The target was the DUF218 domain-containing protein of Cruoricaptor ignavus.

Target sequence: MKNFILKSALFALLIFATLNCRGGIPDEQSETDKETLIILGFPANADGTPSVLMKYRLDKALKIYNPEKTVAIITTGGAVQNKFEEAVVMKNYLVQKGIPAEKIFAETSAKSTFGNAHYSSKIIKKKNLPNPVIVTSEEHRERAAWTFSLFLENFRMAN

Starting nanobody, numbered sequentially along the chain: QVQLVESGGGLVQAGGSLRLSCAASGYTSSIVMMGWFRQAPGKEREGVAAMDLIDGITLYADSVKGRFTISRDKGKNTVYLQMDSLKPEDTATYYCAAVLRPNPNSPARQWGQGTQVTVSS

Predicted structure:
């Protein structure tokens, strides 16, 4: 039986390994370690508290957050399913967890994944923010990656 | 390894319609999403519409919802942008973009050369 999927997985693994091993080749730019988090919105609960899936995305971002590396956070999502602006609910949660409010930009115009990518990429470009990292839930990850690829040349998806 | 050629632009009066086409050639099996962007003079390029070629889901910028429709020809790697109820603010160069599966020998995103749409009042 021909295992085309296994060959494709091996090539993907080799590409990731060489990218990870590029850390063995010195990067002369000191700013290559700085990151910007982009956290994709999800509806809040009807009472305005973070929903279970919103908290999963936020807590994933908190695990990645490093005060020395993370120069900015974009929370993105408007009021879609209820009156609560998703990006604002997410920002308030992060501030409550100790992240300085001045690092967090709440993007509230987006009403879809397309809007998330469009409006957050404009913030990235206007503020010259480095190395975007897209934070979302597992079931949304692949679609988010494809959508953001239309707007950003360089980014990674959070694990 | 993927080339994108836009066509269908032109001059149209406000309220009119145009249909843009984007034909993809080369290693088209690597394309996972196609979309339309536009750029007016002195402005940044902005997203207009996109289609996920795997599941057929479409996405639109708020400024064009209800007026523009993205579609595809499944037998050919061609996407279309039907533009109805055109406004002067829709005047721009329209670019097709394709998102490719990762490949170390080519960029993940490919652009066409653009087609001009001019909407006169």
């Amino acid at each position: 039986m021909k295992n085309f999927i296994l060959k494709s997985a091996l090539f993907a693994l080799l590409i990731f390994a060489t990218l990870n091993c590029r850390g063995g080749i010195p990067d002369e730019q000191s700013e290559t370690d700085k990151e910007t988090l982009i956290i994709l919105g999800f509806p809040a609960n009807a009472d305005g508290t973070p929903s279970v899936l919103m908290k999963y995305r936020l807590d994933k971002a908190l695990k990645i957050y490093n005060p020395e590396k993370t120069v900015a956070i974009i929370t993105t999502g408007g009021a879609v399913q209820n009156k609560f602006e998703e990006a604002v609910v997410m920002k308030n949660y992060l501030v409550q967890k100790g992240i300085p409010a001045e690092k967090i930009f709440a993007e509230t115009s987006a009403k879809s994944t397309f809007g998330n990518a469009h409006y957050s990429s404009k913030i990235i470009k206007k503020k010259n923010l480095p190395n975007p990292v897209i934070v979302t839930s597992e079931e949304h990850r692949e679609r988010a990656a494809w959508t953001f690829s239309l707007f950003l040349e360089n980014f990674r998806m959070a694990n | 390894q993927v080339q994108l050629v836009e066509s269908g632009g032109g001059l149209v009066q406000a309220g009119g319609s145009l249909r843009l086409s984007c034909a993809a050639s080369g290693y088209t099996s690597s394309i996972v999403m196609m979309g339309w962007f536009r750029q007016a003079p002195g402005k940044e390029r902005e997203g207009v519409a996109a289609m996920d070629l795997i599941d057929g889901i479409t996405l639109y910028a708020d400024s064009v919802k209800g007026r523009f429709t993205i579609s595809r020809d499944k037998g050919k790697n061609t996407v279309y942008l039907q533009m109805d109820s055109l406004k002067p603010e829709d005047t721009a160069t329209y670019y097709c973009a394709a998102v490719l599966r990762p490949n170390p020998n080519s960029p993940a995103r490919q652009w066409g050369q653009g087609t001009q749409v001019t909407v006169s009042s």

All structures and binding outcomes here were predicted by computation, and none was measured in an assay.

The first variant carried L59->E + R109->Y. In the starting binder, L59 in CDR2 rested against target F114, while R109 in CDR3 hydrogen-bonded to the backbone of target S149 and L150, lay against L150 and formed a salt bridge with E153. When these substitutions were introduced, the prediction was looser binding. No reliable pose emerged. A charge beside an aromatic ring and the loss of the arginine's ion pair were both plausible costs.

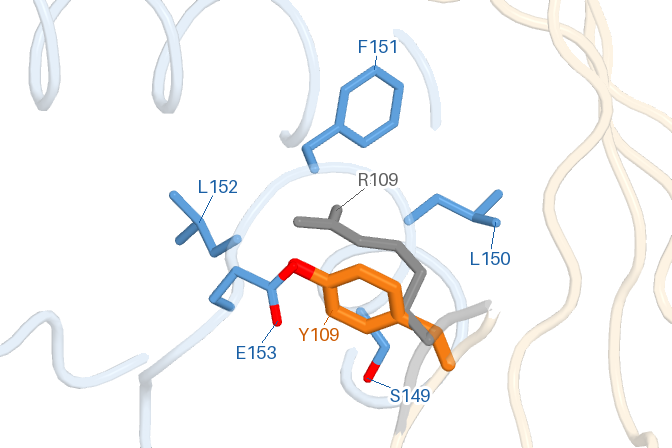
R109->Y is shown near target S149, L150 and E153, with the variant laid onto the earlier pose and the old side chain in gray, the new one in orange and target residues in blue. Only one of the repeated predictions is pictured each time, with dashes for its possible hydrogen bonds; the text goes by what most predictions agree on, which may be fewer bonds.

The next variant combined D52->E + L59->F + P104->A + R109->H. Binder D52, in CDR2, paired with target R143 and touched W146, whereas P104, in CDR3, had no steady partner. With these substitutions in place, predicted binding was about the same, and the starting design remained the incumbent. E52 kept the salt bridge, F59 still met target F114, A104 stayed free, and H109 retained only the bond to the target S149 backbone. The pose shifted, parting binder I57 from target R143 and pairing binder R101 with target E142, which may have offset the losses.

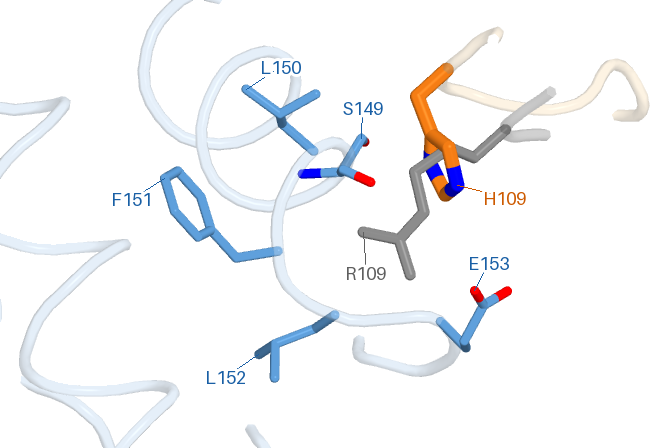
R109->H is shown beside the target segment from S149 to E153.

In I54->F + D55->S + I57->V + V99->I, the CDR2 substitutions replaced I54, which touched target W146, and D55 and I57, which met target R143 through a salt bridge and packing, respectively. V99, in CDR3, lay against target S149 and L150. Modelled binding deteriorated. The binder could not be placed with confidence, so the cause was uncertain, although serine gave up a negative charge and the larger residues at 54 and 99 may have fitted poorly.

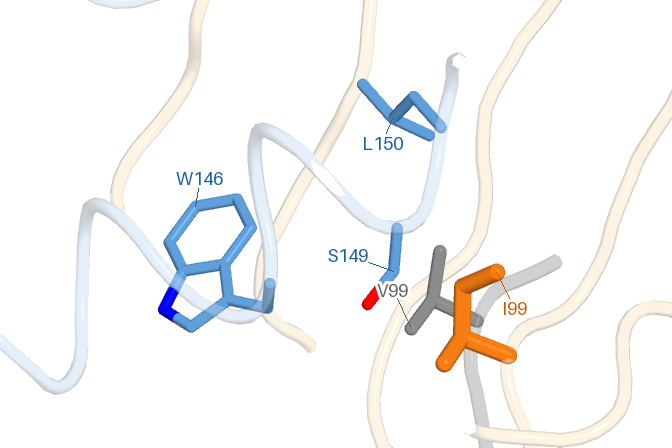
V99->I is shown with target W146, S149 and L150.

Another variant carried A50->G + L59->P + A97->Q + R109->K. Binder A50 and L59, both in CDR2, contacted target F114; in CDR3, A97 grazed target L150 and R109 paired with target E153. Introducing this set gave much looser predicted binding, with no dependable pose. Glycine and proline could have destabilized the strands facing F114, and glutamine may have been too large. Lysine kept the charge of arginine but lacked its flat, hydrogen-bonding guanidinium group.

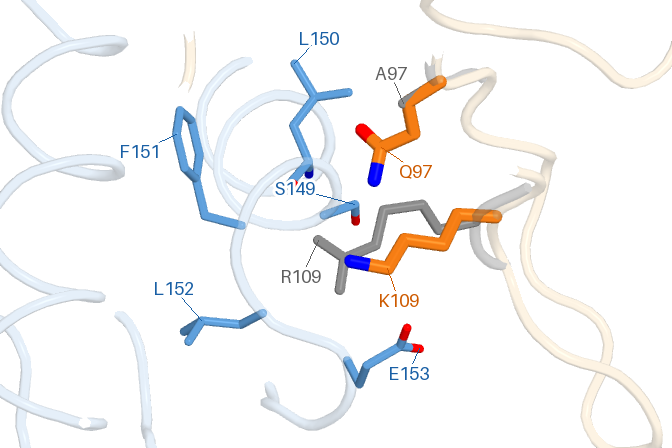
R109->K and A97->Q are shown near target S149 to E153, with the variant laid onto the earlier pose.

The pair V32->I + R109->T altered a CDR1 residue that touched target W146, along with the arginine that engaged target S149, L150 and E153. With this pair in place, the binder was expected to bind far worse. Its position on the target was unresolved. Threonine, short and neutral, was unlikely to reach the arginine's partners, but an effect of the larger residue at 32 could not be excluded.

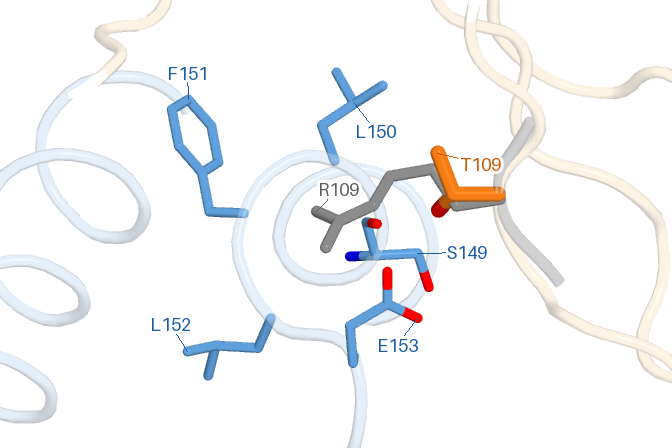
R109->T is shown near target S149, L150 and E153, with the variant superimposed on the earlier pose.

The set D52->R + D55->T + L59->E + R109->H replaced the aspartates paired with target R143, the leucine on target F114 and the arginine paired with target E153. Computed binding weakened, and no convincing pose was found. A likely explanation was lost charge complementarity, since the part of CDR2 that had faced R143 now presented an arginine of its own.

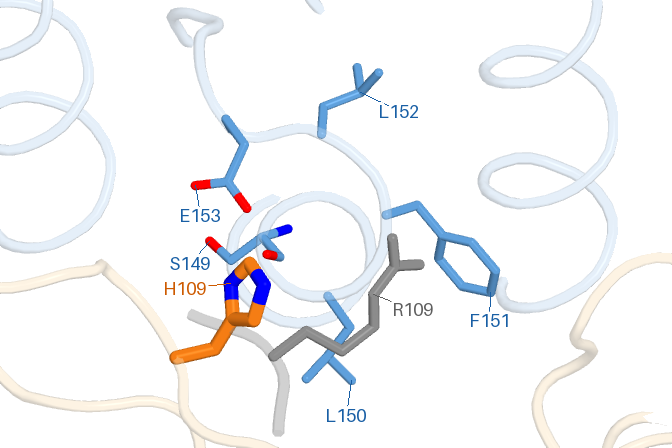
R109->H is shown with target S149, L150, F151, L152 and E153.

The single substitution D52->Y exchanged the aspartate that paired with target R143 and touched W146 for an aromatic residue. When it was introduced, the prediction was much tighter binding, and this variant became the incumbent. Y52 packed against target R143 and W146 and hydrogen-bonded to T147, although binder I54 and I57 lost their packing on W146 and R143, respectively. Tyrosine probably suited the site because its ring offered a broad surface to the flat arginine and tryptophan side chains while its hydroxyl could reach a polar partner. Binder D55 still supplied a countercharge for R143.

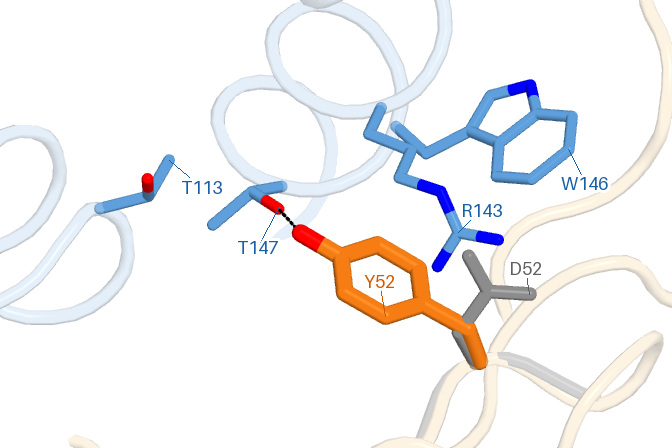
D52->Y is shown among target T113, R143, W146 and T147, with the old binder laid onto the new pose.

On this background came Y52->H + I57->W + L59->Y + R109->H. Besides the new tyrosine, it replaced I57, now only brushing target R143; L59, on target F114; and R109, which held target L150 and E153. With these substitutions, the binder was predicted to bind far worse. H52 touched only target W146, and H109 only bonded to the target S149 backbone. W57 lay against target R143, while Y59 hydrogen-bonded to that arginine and contacted target S112 and F114. These additions apparently could not repay the losses at 52 and 109.

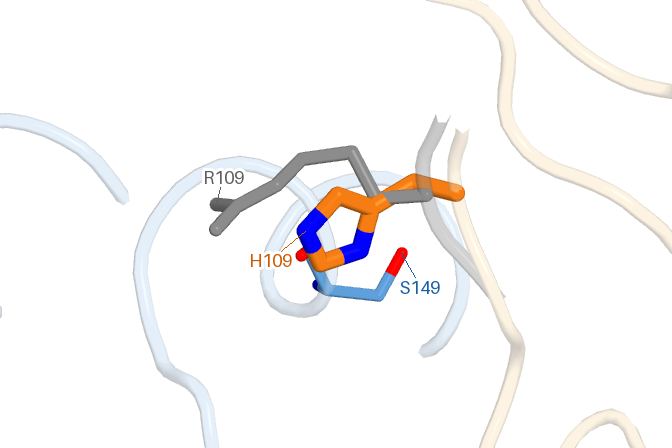
R109->H is shown beside target S149, with the old binder laid onto the new pose.

M33->I changed a CDR1 methionine that lay across target W146, T147 and L150. Predicted binding deteriorated. I33 kept W146 and L150 but no longer reached T147, suggesting that the shorter, branched side chain covered this helical surface less fully than flexible methionine.

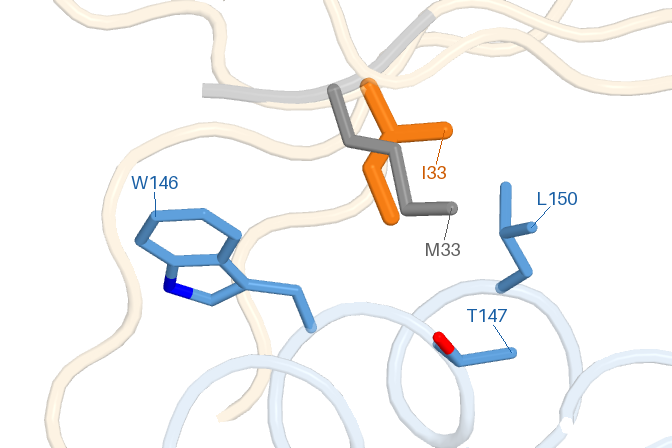
M33->I is shown with target W146, T147 and L150.

Y52->D + P107->F restored the original aspartate in place of the tyrosine contacting target R143, W146 and T147, and replaced a CDR3 proline that had no steady contact. Introducing the pair gave much looser modelled binding and no trustworthy pose. Given the earlier effect of D52->Y, the reversal was probably enough to explain this, and little could be learned about F107.

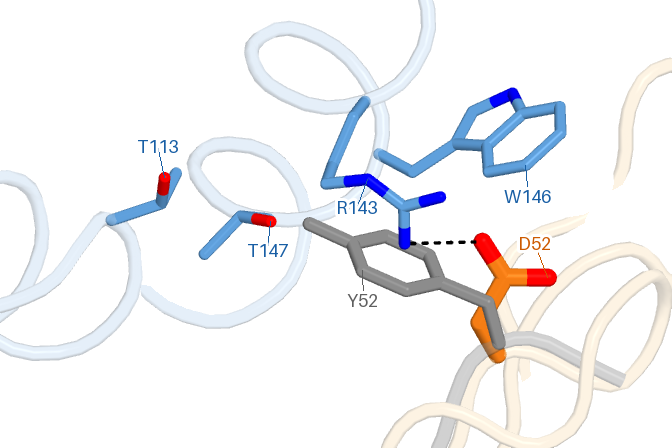
Y52->D is shown among target T113, R143, W146 and T147.

M33->I + I57->F replaced the methionine on target W146, T147 and L150 together with the isoleucine at the edge of target R143. With both in place, the binder was expected to bind far worse. I33 again lost T147, while F57 packed against R143. Because the decline exceeded that for M33->I alone, phenylalanine seemed to add a cost, which its contacts did not explain.

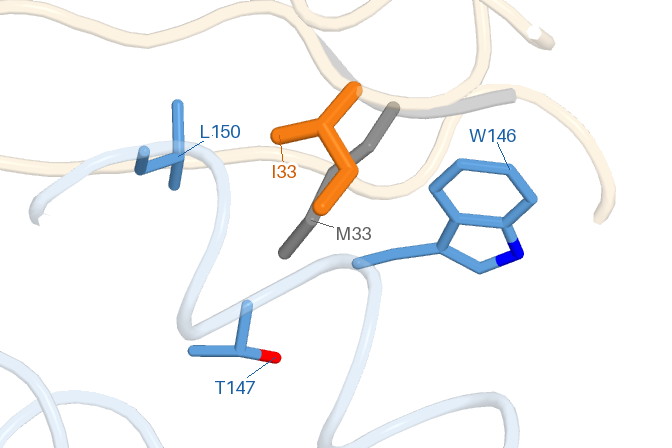
The M33->I substitution of this pair is shown against target W146, T147 and L150.

In A50->M + Y52->G + D55->N + V99->I, the outgoing residues spanned much of the site: A50 met target F114, Y52 and D55 engaged target R143, and V99 touched target W146, S149 and L150. Computed binding deteriorated sharply, and the binder had no well-defined placement. Removing the tyrosine ring and the aspartate's charge were likely causes, though crowding at 50 or 99 was also possible.

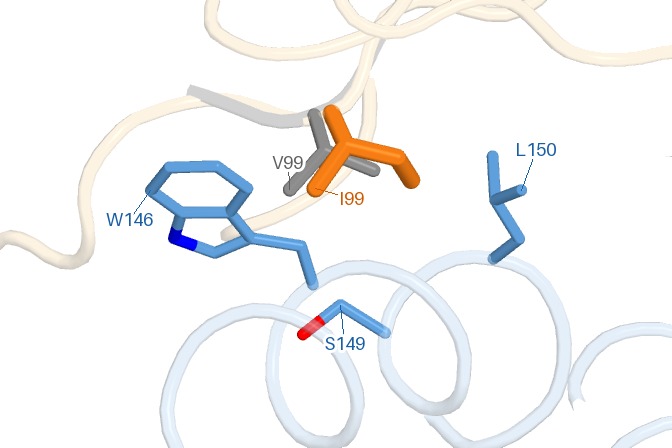
V99->I is shown near target W146, S149 and L150, with the variant laid onto the earlier pose.

D55->I put a hydrocarbon side chain in place of the CDR2 carboxylate paired with target R143. When it was introduced, the prediction was looser binding. I55 made only glancing contact with the arginine. As nothing else had been substituted, the result suggested that the salt bridge contributed something that isoleucine could not replace.

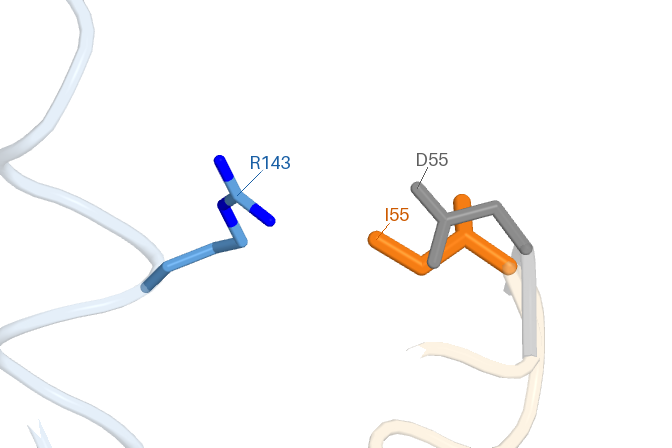
D55->I is shown beside target R143.

M33->I + P107->Y again replaced the methionine on target W146, T147 and L150, this time along with the CDR3 proline that lacked a steady partner. With this pair in place, the binder was predicted to bind better, and it became the incumbent, carrying I33, Y52 and Y107. I33 still missed T147, but Y107 packed against target A145 and W146. Binder I54 regained contact with W146 as V99 lost it. Since M33->I alone had been unfavorable on the same background, the gain was attributable to P107->Y, whose ring probably helped by covering more of the target helix.

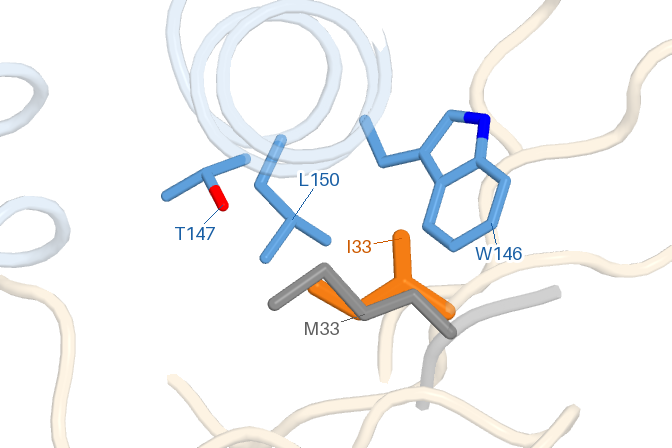
M33->I is shown facing target W146, T147 and L150.

The next variant carried L53->N + I57->E + L100->T + N103->T. Binder I57 lightly touched target R143, while L53 in CDR2 and L100 and N103 in CDR3 had no persistent target contacts. Modelled binding improved, and the whole set passed into the new incumbent. E57 formed a salt bridge with R143 alongside binder D55, and the other new residues remained without steady partners. The ion pair was the most evident explanation, but it was not tested alone, and the other substitutions could have influenced loop shape.

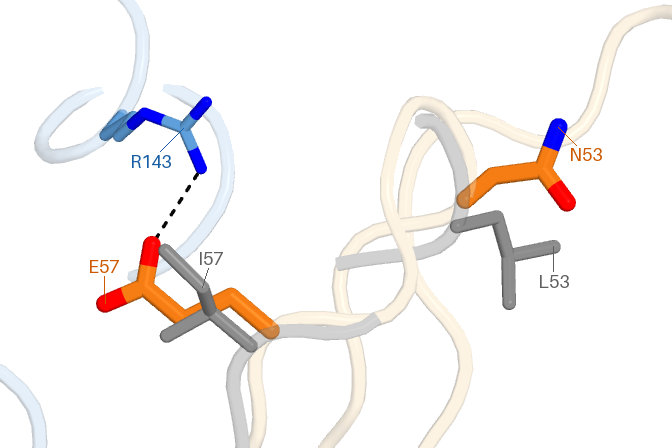
I57->E and L53->N are shown with target R143.

V32->T + D55->Y replaced the valine on target W146 and the aspartate paired with target R143. Introducing them gave much looser predicted binding, and the incumbent was retained. T32 still touched W146, whereas Y55 made no steady target contact. Loss of the salt bridge was a likely cause, consistent with D55->I, although a polar hydroxyl beside the tryptophan may also have contributed.

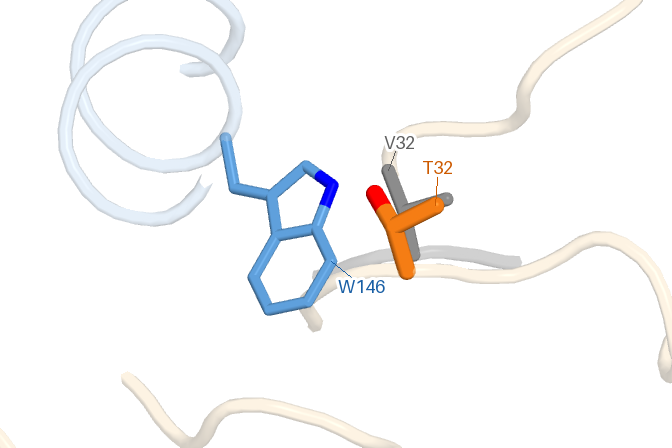
V32->T is shown beside target W146.

The best design overall therefore carried M33->I + D52->Y + L53->N + I57->E + L100->T + N103->T + P107->Y. It was predicted to bind far better than the starting nanobody, and its interface was modelled with confidence.

Final sequence: QVQLVESGGGLVQAGGSLRLSCAASGYTSSIVIMGWFRQAPGKEREGVAAMYNIDGETLYADSVKGRFTISRDKGKNTVYLQMDSLKPEDTATYYCAAVTRPTPNSYARQWGQGTQVTVSS

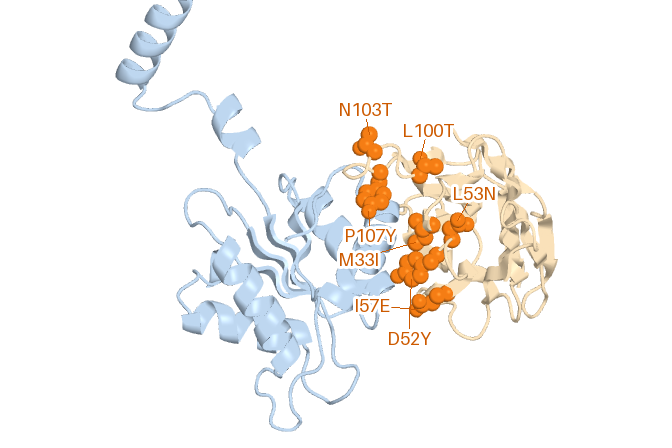
The whole final complex is shown with the target in pale blue, the binder in pale orange and the side chains that differ from the start as orange spheres.

Taken together, the predictions favored a binder that covered the target's helical surface around W146 and L150 with aromatic and aliphatic side chains and matched the charges on either side. The clearest gains came from tyrosine at binder position 52, against target R143, W146 and T147, and tyrosine at 107, which in the final complex touched target A145, W146, S149 and F155. Target R143 was best served by acidic residues at 55 and, less certainly, 57. Arginine at 109 complemented target E153 and the L150 backbone, although it was never substituted alone and one variant with histidine there held level.

Nonpolar residues completed the favored interface: binder V32, I33 and I54 on target W146; I33, V99 and framework F37 on target L150, with F37 also on F151; and A50, L59 and framework A61 on target F114. Isoleucine at 33 was carried along, and methionine had done better in the direct comparison. The predictions argued against giving up the tyrosine at 52 or the negative charge at 55. More tentatively, because the evidence came from combined substitutions, they disfavored large aromatic residues at 57, glutamate or proline at 59, and removal of the arginine at 109.